Mutations in a nanobody designed against a Bacteroidales DUF3408 domain-containing protein

The target is a DUF3408 domain-containing protein from Bacteroidales.

Target sequence: MKTEPKATRSKTKKIKNSSDYREVFLTNTQASNRSHVYIDREIVDCIKRYLPIIAPGVSVSGYLSNIFKDHIQCHWNKIHELYINESVKPLKRM

Starting nanobody, numbered sequentially along the chain: QVQLVESGGGLVRTGGSLRLSCAASGSTSSIRYFKWYRQAPGLQREWIATIPRYSPIDYASSVEGRFTGSRENEETVYLYLNNLEPEDTAVYYCEVGVGIDARSYWGQGTQVTVSS

The predicted pose of the binder on its target:
Amino acid sequence: MKTEPKATRSKTKKIKNSSDYREVFLTNTQASNRSHVYIDREIVDCIKRYLPIIAPGVSVSGYLSNIFKDHIQCHWNKIHELYINESVKPLKRM
Amino acid sequence: QVQLVESGGGLVRTGGSLRLSCAASGSTSSIRYFKWYRQAPGLQREWIATIPRYSPIDYASSVEGRFTGSRENEETVYLYLNNLEPEDTAVYYCEVGVGIDARSYWGQGTQVTVSS
Repeated sequence: MKTEPKATRSKTKKIKNSSDYREVFLTNTQASNRSHVYIDREIVDCIKRYLPIIAPGVSVSGYLSNIFKDHIQCHWNKIHELYINESVKPLKRM
Repeated sequence: QVQLVESGGGLVRTGGSLRLSCAASGSTSSIRYFKWYRQAPGLQREWIATIPRYSPIDYASSVEGRFTGSRENEETVYLYLNNLEPEDTAVYYCEVGVGIDARSYWGQGTQVTVSS
């Protein structure tokens, strides 16, 4: 509680703030082993415009790694379902 | 610390609809996703839907098109169950993933019973 009263509840939105976006995506995460992939230039150019402003200490690769990790963690059940469904299909000859 | 309460279960006829809800309390700002599961007697728990904070909702293929998840706010999500069949009879559970490690917290479940 620690609210500070006030008549309406719109102030409670600040305790549900977007700080979690920073914790999930804008942390400086070091990777010990990295790999290269090609990504659409428009996407990377967009990130290069905003990332140095909102999180100067976070590299583009670190930011992308955070995004991909979040995606995999959140969507693992569906990814697993897709994997199982496809892995039991017969191998097709060319 | 997060605590969950599911509600909205009940008895409905085949073809009917229900809205389940999952309400979280405690440190809800660190919730990364809600998940819905169900478990019928004698069967393994089955994943139904995932409602992530920052990305689109996933559905198990067995319920896609009939079940719809939604997020009301950071602490509460719904699962709309439509065109219910007797095989949808189960206890429905909500799970949340919390923090960077996505630590799991579970509710006690709500019973859905579909009669012919």

Every structure and binding outcome described here comes from computation rather than experiment.

In round 1, P56L/I100L is predicted to have no effect on binding. Position 56, in CDR2, only grazes target His75 as either proline or leucine. In CDR3, Ile100 rests against target Glu23, whereas Leu100 makes a backbone hydrogen bond to target Gln73. Binder Tyr54 also stops packing on target Tyr21, so gains and losses may cancel. The starting design remains the parent sequence.

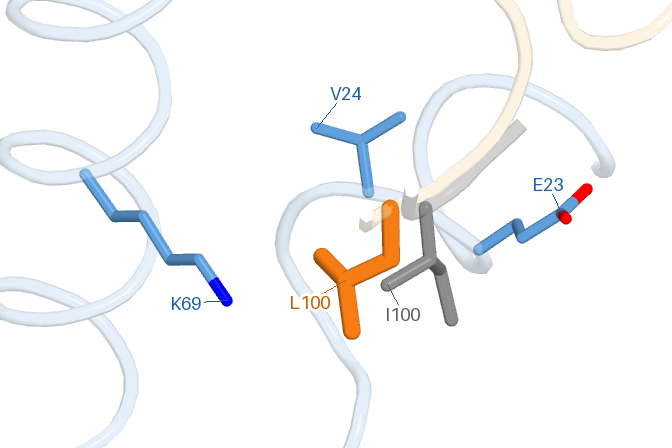
I100L near target Glu23, Val24 and Lys69, with the old side chain in gray, the new one in orange and target residues in blue. Throughout, dashed lines are the polar contacts of just the one model drawn; a bond that most other predictions lack is treated as absent in the text.

With T50Y/Y54W installed in round 2, the nanobody is expected to be a far inferior binder. In the parent's CDR2, Thr50 lies at the edge of target Cys74 and Asn77, while Tyr54 packs against target Tyr21 and Phe25 and hydrogen bonds to the Tyr21 backbone. The variant cannot be placed reliably on the target. Both replacements are larger, so crowding is plausible, and the pair is dropped.

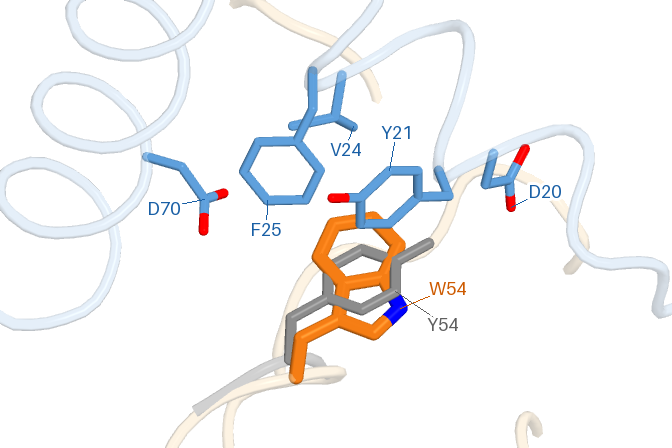
Y54W, laid onto the parent's pose, with target Asp20, Tyr21, Val24, Phe25 and Asp70.

The P52F/D58L change in round 3 seems to hurt predicted binding badly. Binder Pro52 sits against target Cys74, and binder Asp58 hydrogen bonds to target His75 while leaning on His75 and Lys78. No dependable binding mode emerges for the variant. Phenylalanine may be too large for the proline's place, and leucine cannot make the side-chain hydrogen bond, but the two effects cannot be separated.

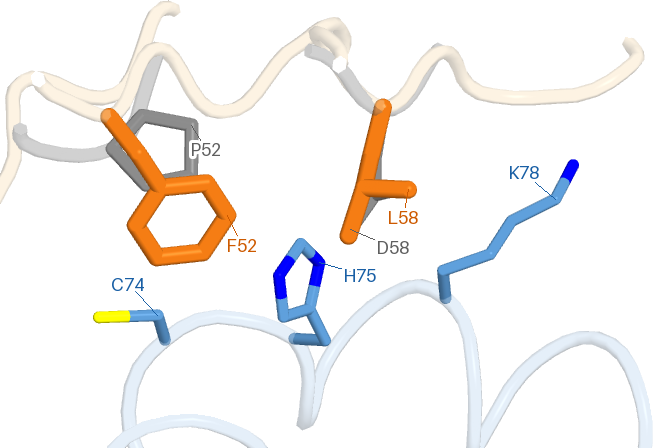
P52F/D58L, laid onto the parent's pose, with target Cys74, His75 and Lys78.

Given S30K/R32M in round 4, the nanobody is predicted to bind the target worse. In CDR1, the Ser30 backbone hydrogen bonds to target Asp20, and Arg32 forms a salt bridge with target Asp70 and a hydrogen bond with target Gln73. The variant's position on the target is uncertain. Methionine keeps much of arginine's length but lacks its charge, and a lysine nearby apparently does not compensate.

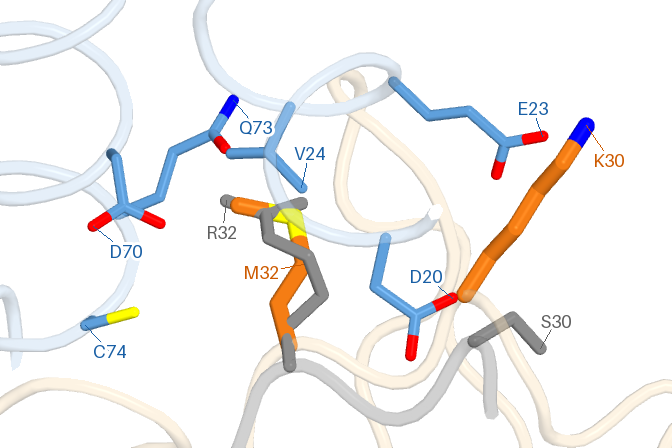
S30K/R32M with target Asp20, Glu23, Val24, Asp70, Gln73 and Cys74.

In round 5, R32S/Y33R comes out far behind the parent sequence in the prediction. Serine at binder position 32 is uncharged and probably too short to reach target Asp70, and arginine at 33 replaces a ring that lies against target Cys74. Again the complex is poorly defined, which suggests that the positive charge cannot simply be moved along CDR1 at the tyrosine's expense.

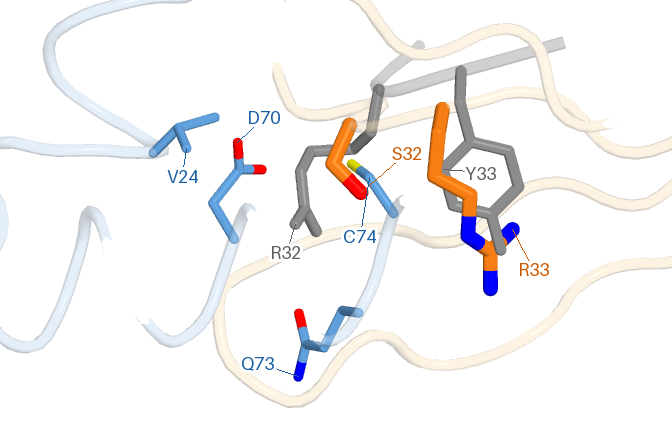
R32S/Y33R with target Val24, Asp70, Gln73 and Cys74.

In round 6, T50V/R53K improves predicted binding. Binder Val50 lightly touches target Cys74 and His75, where threonine touched Cys74 and Asn77. Lys53 preserves the arginine's salt bridge to target Asp20, though not its packing there. Framework Glu74 of the binder gains contact with target Ile15, and binder Asp58 stops packing on target His75. Valine, similar in shape to threonine but nonpolar, may suit the cysteine better, yet the contacts do not clearly explain the gain. Both mutations enter the parent sequence.

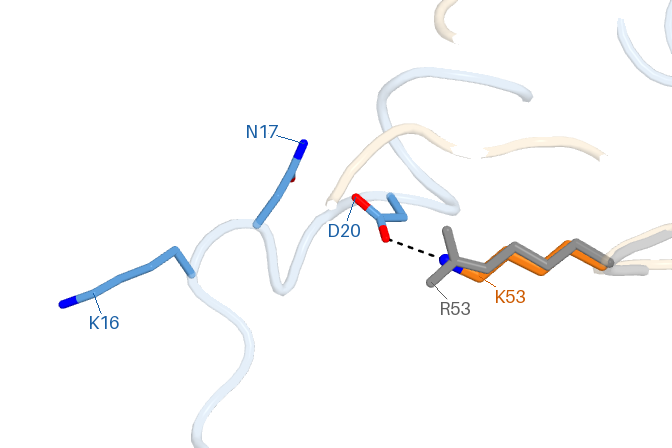
R53K with target Lys16, Asn17 and Asp20.

With R32S/Y54T installed in round 7, the nanobody is predicted to be a much poorer binder. In the new parent, Arg32 lies against target Val24 as well as bonding to Asp70 and Gln73, and binder Tyr54 still covers target Tyr21 and Phe25. The variant finds no trustworthy placement, probably because short hydroxyl-bearing side chains cannot fill the roles of a long cation and an aromatic ring.

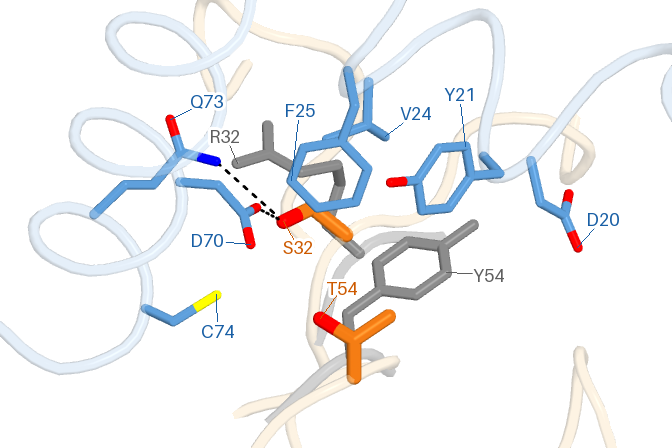
R32S/Y54T with target Asp20, Tyr21, Val24, Phe25, Asp70, Gln73 and Cys74.

The S29K/D58T change in round 8 appears to hurt modelled binding. Binder Ser29 skims target Asn17 and Asp20, and lysine there only skims Asp20, without forming a salt bridge. Thr58 retains the hydrogen bond to target His75 but loses the aspartate's contact with target Lys78, where a negative charge may be useful. Binder Tyr54 gains packing on target Val24, while binder Glu74 leaves target Ile15. Neither mutation is kept.

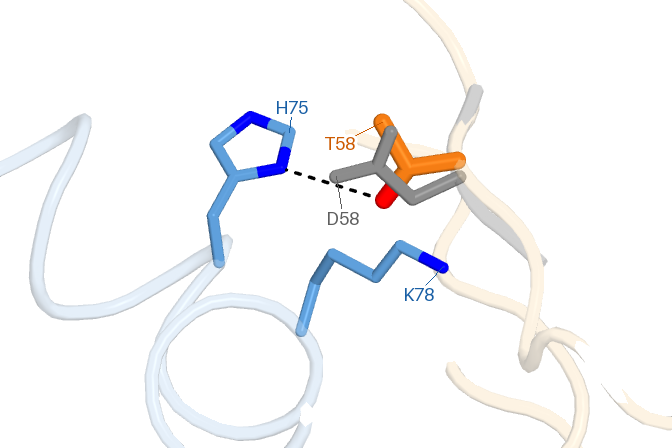
D58T with target His75 and Lys78.

Given P56S/I100L in round 9, the nanobody is expected to bind the target better. Binder Ser56, like the proline, hardly meets target His75. Ile100 makes only glancing contacts in this parent, but Leu100 settles against target Val24, Asn66, Lys69 and Asp70, with backbone hydrogen bonds to Lys69 and Gln73. Binder Arg32 adds packing on target Gln73, and binder Lys35 engages the Gln73 backbone and Cys74. The bond from binder Asp58 to target His75 is lost, as is the touch of binder Glu74 on target Ile15. I100L brought no net gain in round 1, so any benefit from it seems to depend on position 56 or the changed parent. Both mutations are carried forward.

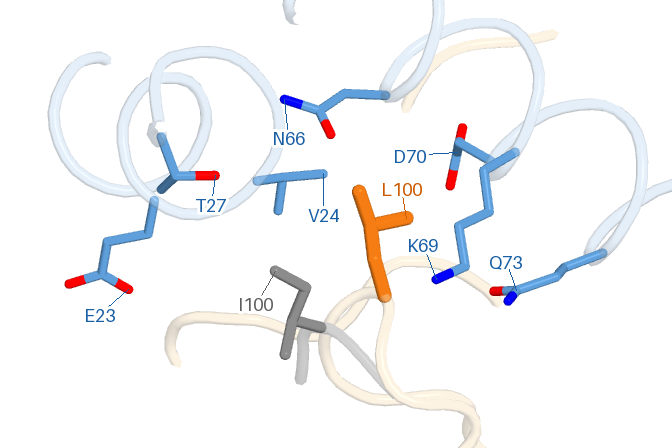
I100L with target Glu23, Val24, Thr27, Asn66, Lys69, Asp70 and Gln73.

In round 10, Y33R/K53R falls far behind the parent sequence in predicted binding. Binder Arg33 still contacts target Cys74, and Arg53 both pairs with and packs on target Asp20. Binder Asp58 regains its bond to target His75, but the contacts that Arg32 and Lys35 just acquired around target Gln73 and Cys74 disappear. Since the starting design accommodates Arg53, the likelier cause is Y33R, which puts another positive charge near those two basic residues.

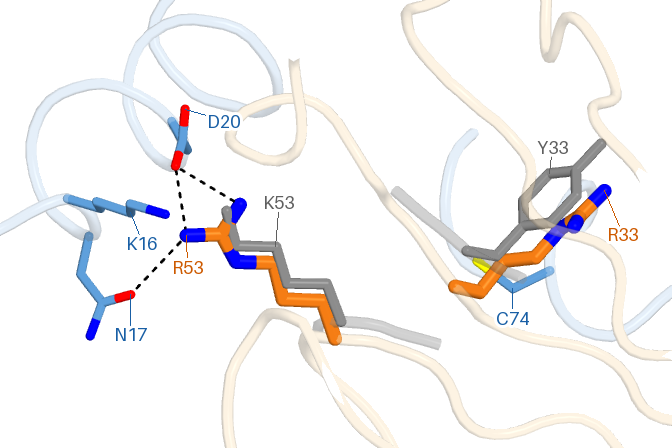
Y33R/K53R with target Lys16, Asn17, Asp20 and Cys74.

In round 11, R32L/V50Q greatly weakens predicted binding. Leucine might mimic the packing of binder Arg32 on target Val24, but it cannot reproduce the bonds to Asp70 and Gln73. Glutamine brings a longer, polar side chain to the spot where binder Val50 now rests on target Cys74. The modelled complex is too uncertain to assign new contacts.

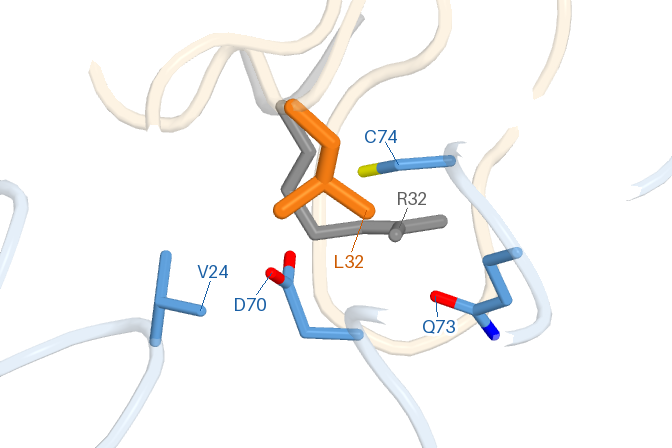
R32L with target Val24, Asp70, Gln73 and Cys74.

With S29D/D58S installed in round 12, the nanobody is predicted to be an inferior binder. Binder Ser29 brushes target Asp20 and Glu23, and aspartate, which still brushes Asp20, adds negative charge beside that acidic patch. Ser58 hydrogen bonds to target His75 but gives up contact with Lys78, echoing round 8. Binder Arg32 and Lys35 also lose some of their hold on target Gln73 and Cys74. The parent sequence stands.

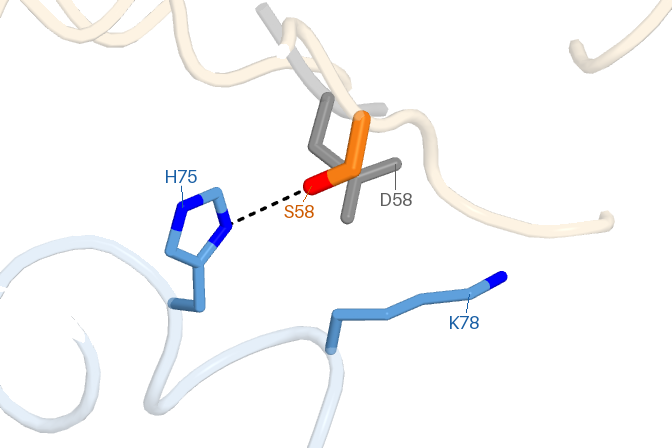
D58S with target His75 and Lys78.

The R32Y/Y54F change in round 13 seems to hurt severely in the prediction, leaving no credible arrangement of the complex. Tyrosine at binder position 32 cannot form the salt bridge to target Asp70. Phe54 keeps a ring that could meet target Tyr21 and Phe25, but lacks the hydroxyl that presumably bonds to the Tyr21 backbone. Because each Arg32 replacement has fared poorly, the cost of losing that hydroxyl alone is unknown.

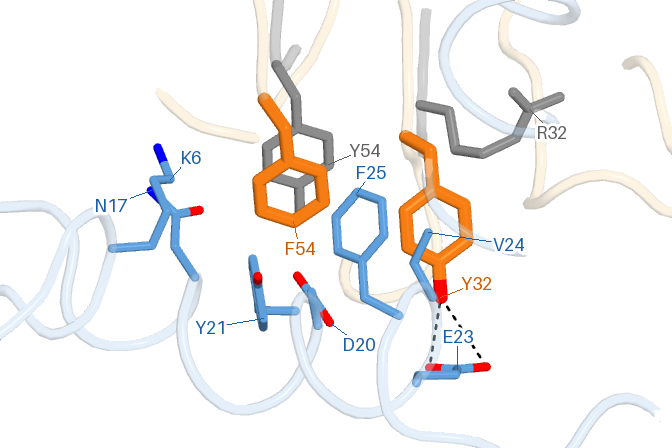
R32Y/Y54F with target Lys6, Asn17, Asp20, Tyr21, Glu23, Val24 and Phe25.

Given G99Y/L100F in round 14, the nanobody is expected to bind the target no differently. In CDR3, Gly99 scarcely reaches target Gln73, whereas Tyr99 lies against target Val24 and Asp70 and hydrogen bonds to Asp70. Phe100 contacts target Glu23 in place of the leucine's broad set of partners. Binder Arg32 trades target Val24 for Cys74, and binder Lys35 loses target Gln73 and Cys74. The tyrosine appears to take over part of the leucine's role, and the parent sequence is retained.

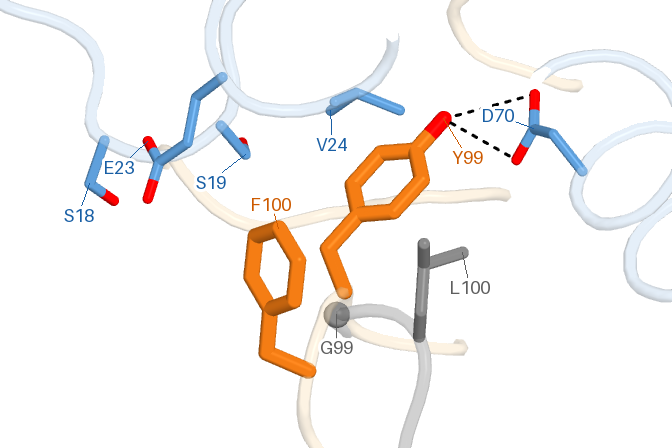
G99Y/L100F, with the parent laid onto the new pose, near target Ser18, Ser19, Glu23, Val24 and Asp70.

In round 15, P52V/S56H is computed to finish far behind the parent sequence. Binder Val52 keeps the proline's contact with target Cys74 and adds His75, which binder His56 and Asp58 now also engage. Binder Arg32 shifts its packing from target Gln73 to Cys74, and binder Lys35 loses both. The extra contacts with target His75 may come at the expense of the neighboring fit, or proline may be needed to shape CDR2.

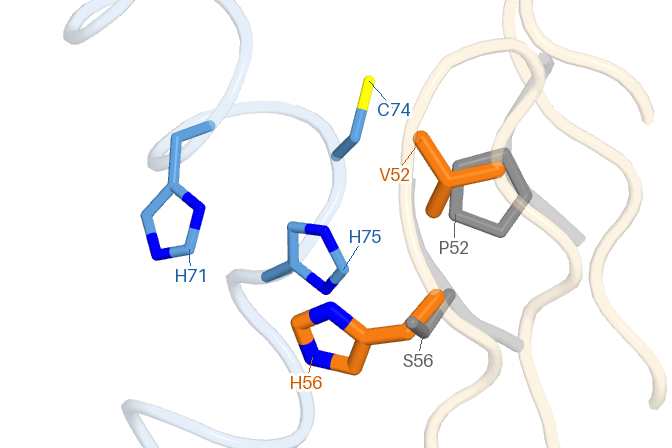
P52V/S56H with target His71, Cys74 and His75.

In round 16, S29H/S30Y weakens predicted binding. Binder His29 has no lasting contact with the target, where serine had marginal ones. Tyr30 keeps the hydrogen bond that Ser30 now makes to target Glu23 and adds packing there. However, binder Arg32, Lys35 and Leu100 lose packing on target Gln73, Cys74 and Asn66, respectively. The bulkier CDR1 may shift the binder's seating, and the pair is not kept.

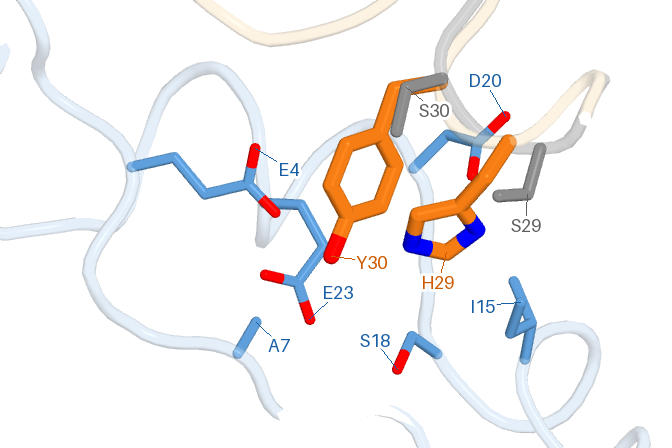
S29H/S30Y, with the parent laid onto the new pose, near target Glu4, Ala7, Ile15, Ser18, Asp20 and Glu23.

With S30V/G99S installed in round 17, the nanobody is predicted to be a superior binder. Where Ser30 offers only a hydrogen bond to target Glu23, Val30 nestles against target Asp20, Glu23 and Val24 and bonds to Glu23 through its backbone. Binder Ser99, like glycine, just grazes target Gln73. Binder Lys53 and Tyr54 gain packing on target Asp20 and Val24, respectively, while binder Arg32 loses its packing on target Gln73. The contacts point to the compact valine, although it is not tested alone. Both mutations are kept.

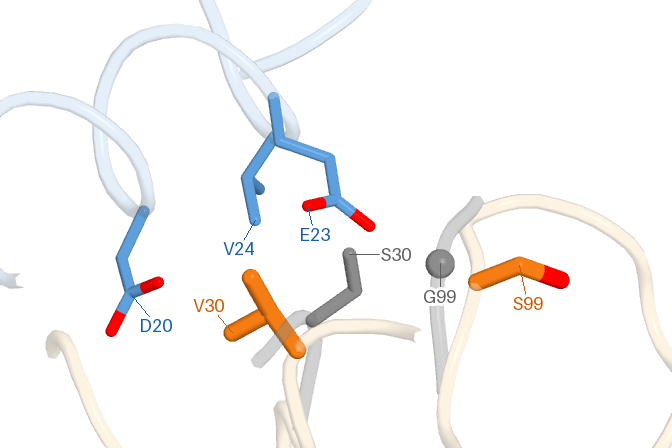
S30V/G99S with target Asp20, Glu23 and Val24.

The best design overall carries S30V/T50V/R53K/P56S/G99S/I100L. It is predicted to bind far better than the starting nanobody, with a confidently modelled interface.

Final sequence: QVQLVESGGGLVRTGGSLRLSCAASGSTSVIRYFKWYRQAPGLQREWIAVIPKYSSIDYASSVEGRFTGSRENEETVYLYLNNLEPEDTAVYYCEVGVSLDARSYWGQGTQVTVSS

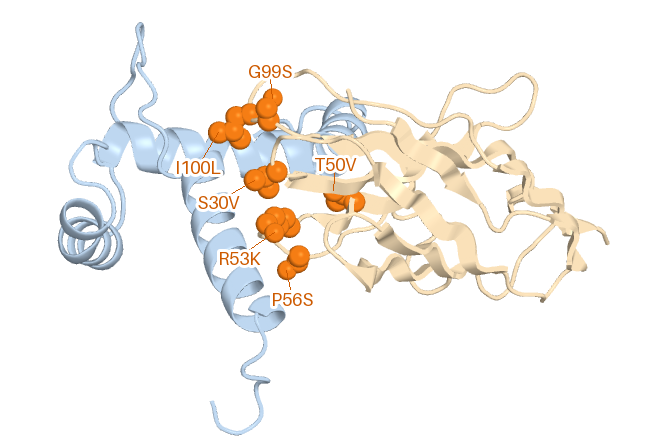
The whole final complex, with the target in pale blue, the binder in pale orange and side chains that differ from the start as orange spheres.

The predictions favor a binder that meets the target's helices with positive charges at their acidic residues and closely fitting side chains nearby. Target Asp70 and Gln73 call for arginine at binder position 32, and target Asp20 for a basic residue at 53, lysine in the best design. Tyrosine at binder position 54 suits target Tyr21, Val24 and Phe25, while valine at 30 and leucine at 100 add nonpolar packing around target Val24. Target Cys74 is covered by binder Tyr33, Val50 and Pro52, with Lys35 bonding to target Gln73 and Asn77 alongside. Binder Trp47, Asp58, Tyr59 and Ser61 extend the interface over target Asn77, Lys78 and Glu81.

The predictions disfavor replacing binder Arg32, Tyr33, Pro52, Tyr54 or Asp58, putting long or bulky side chains at 50, and enlarging or charging Ser29. Binder Glu74 also remains close to the like-charged target Asp20, a possible liability that is untested. Because the mutations all come in pairs, these preferences for individual positions are inferences.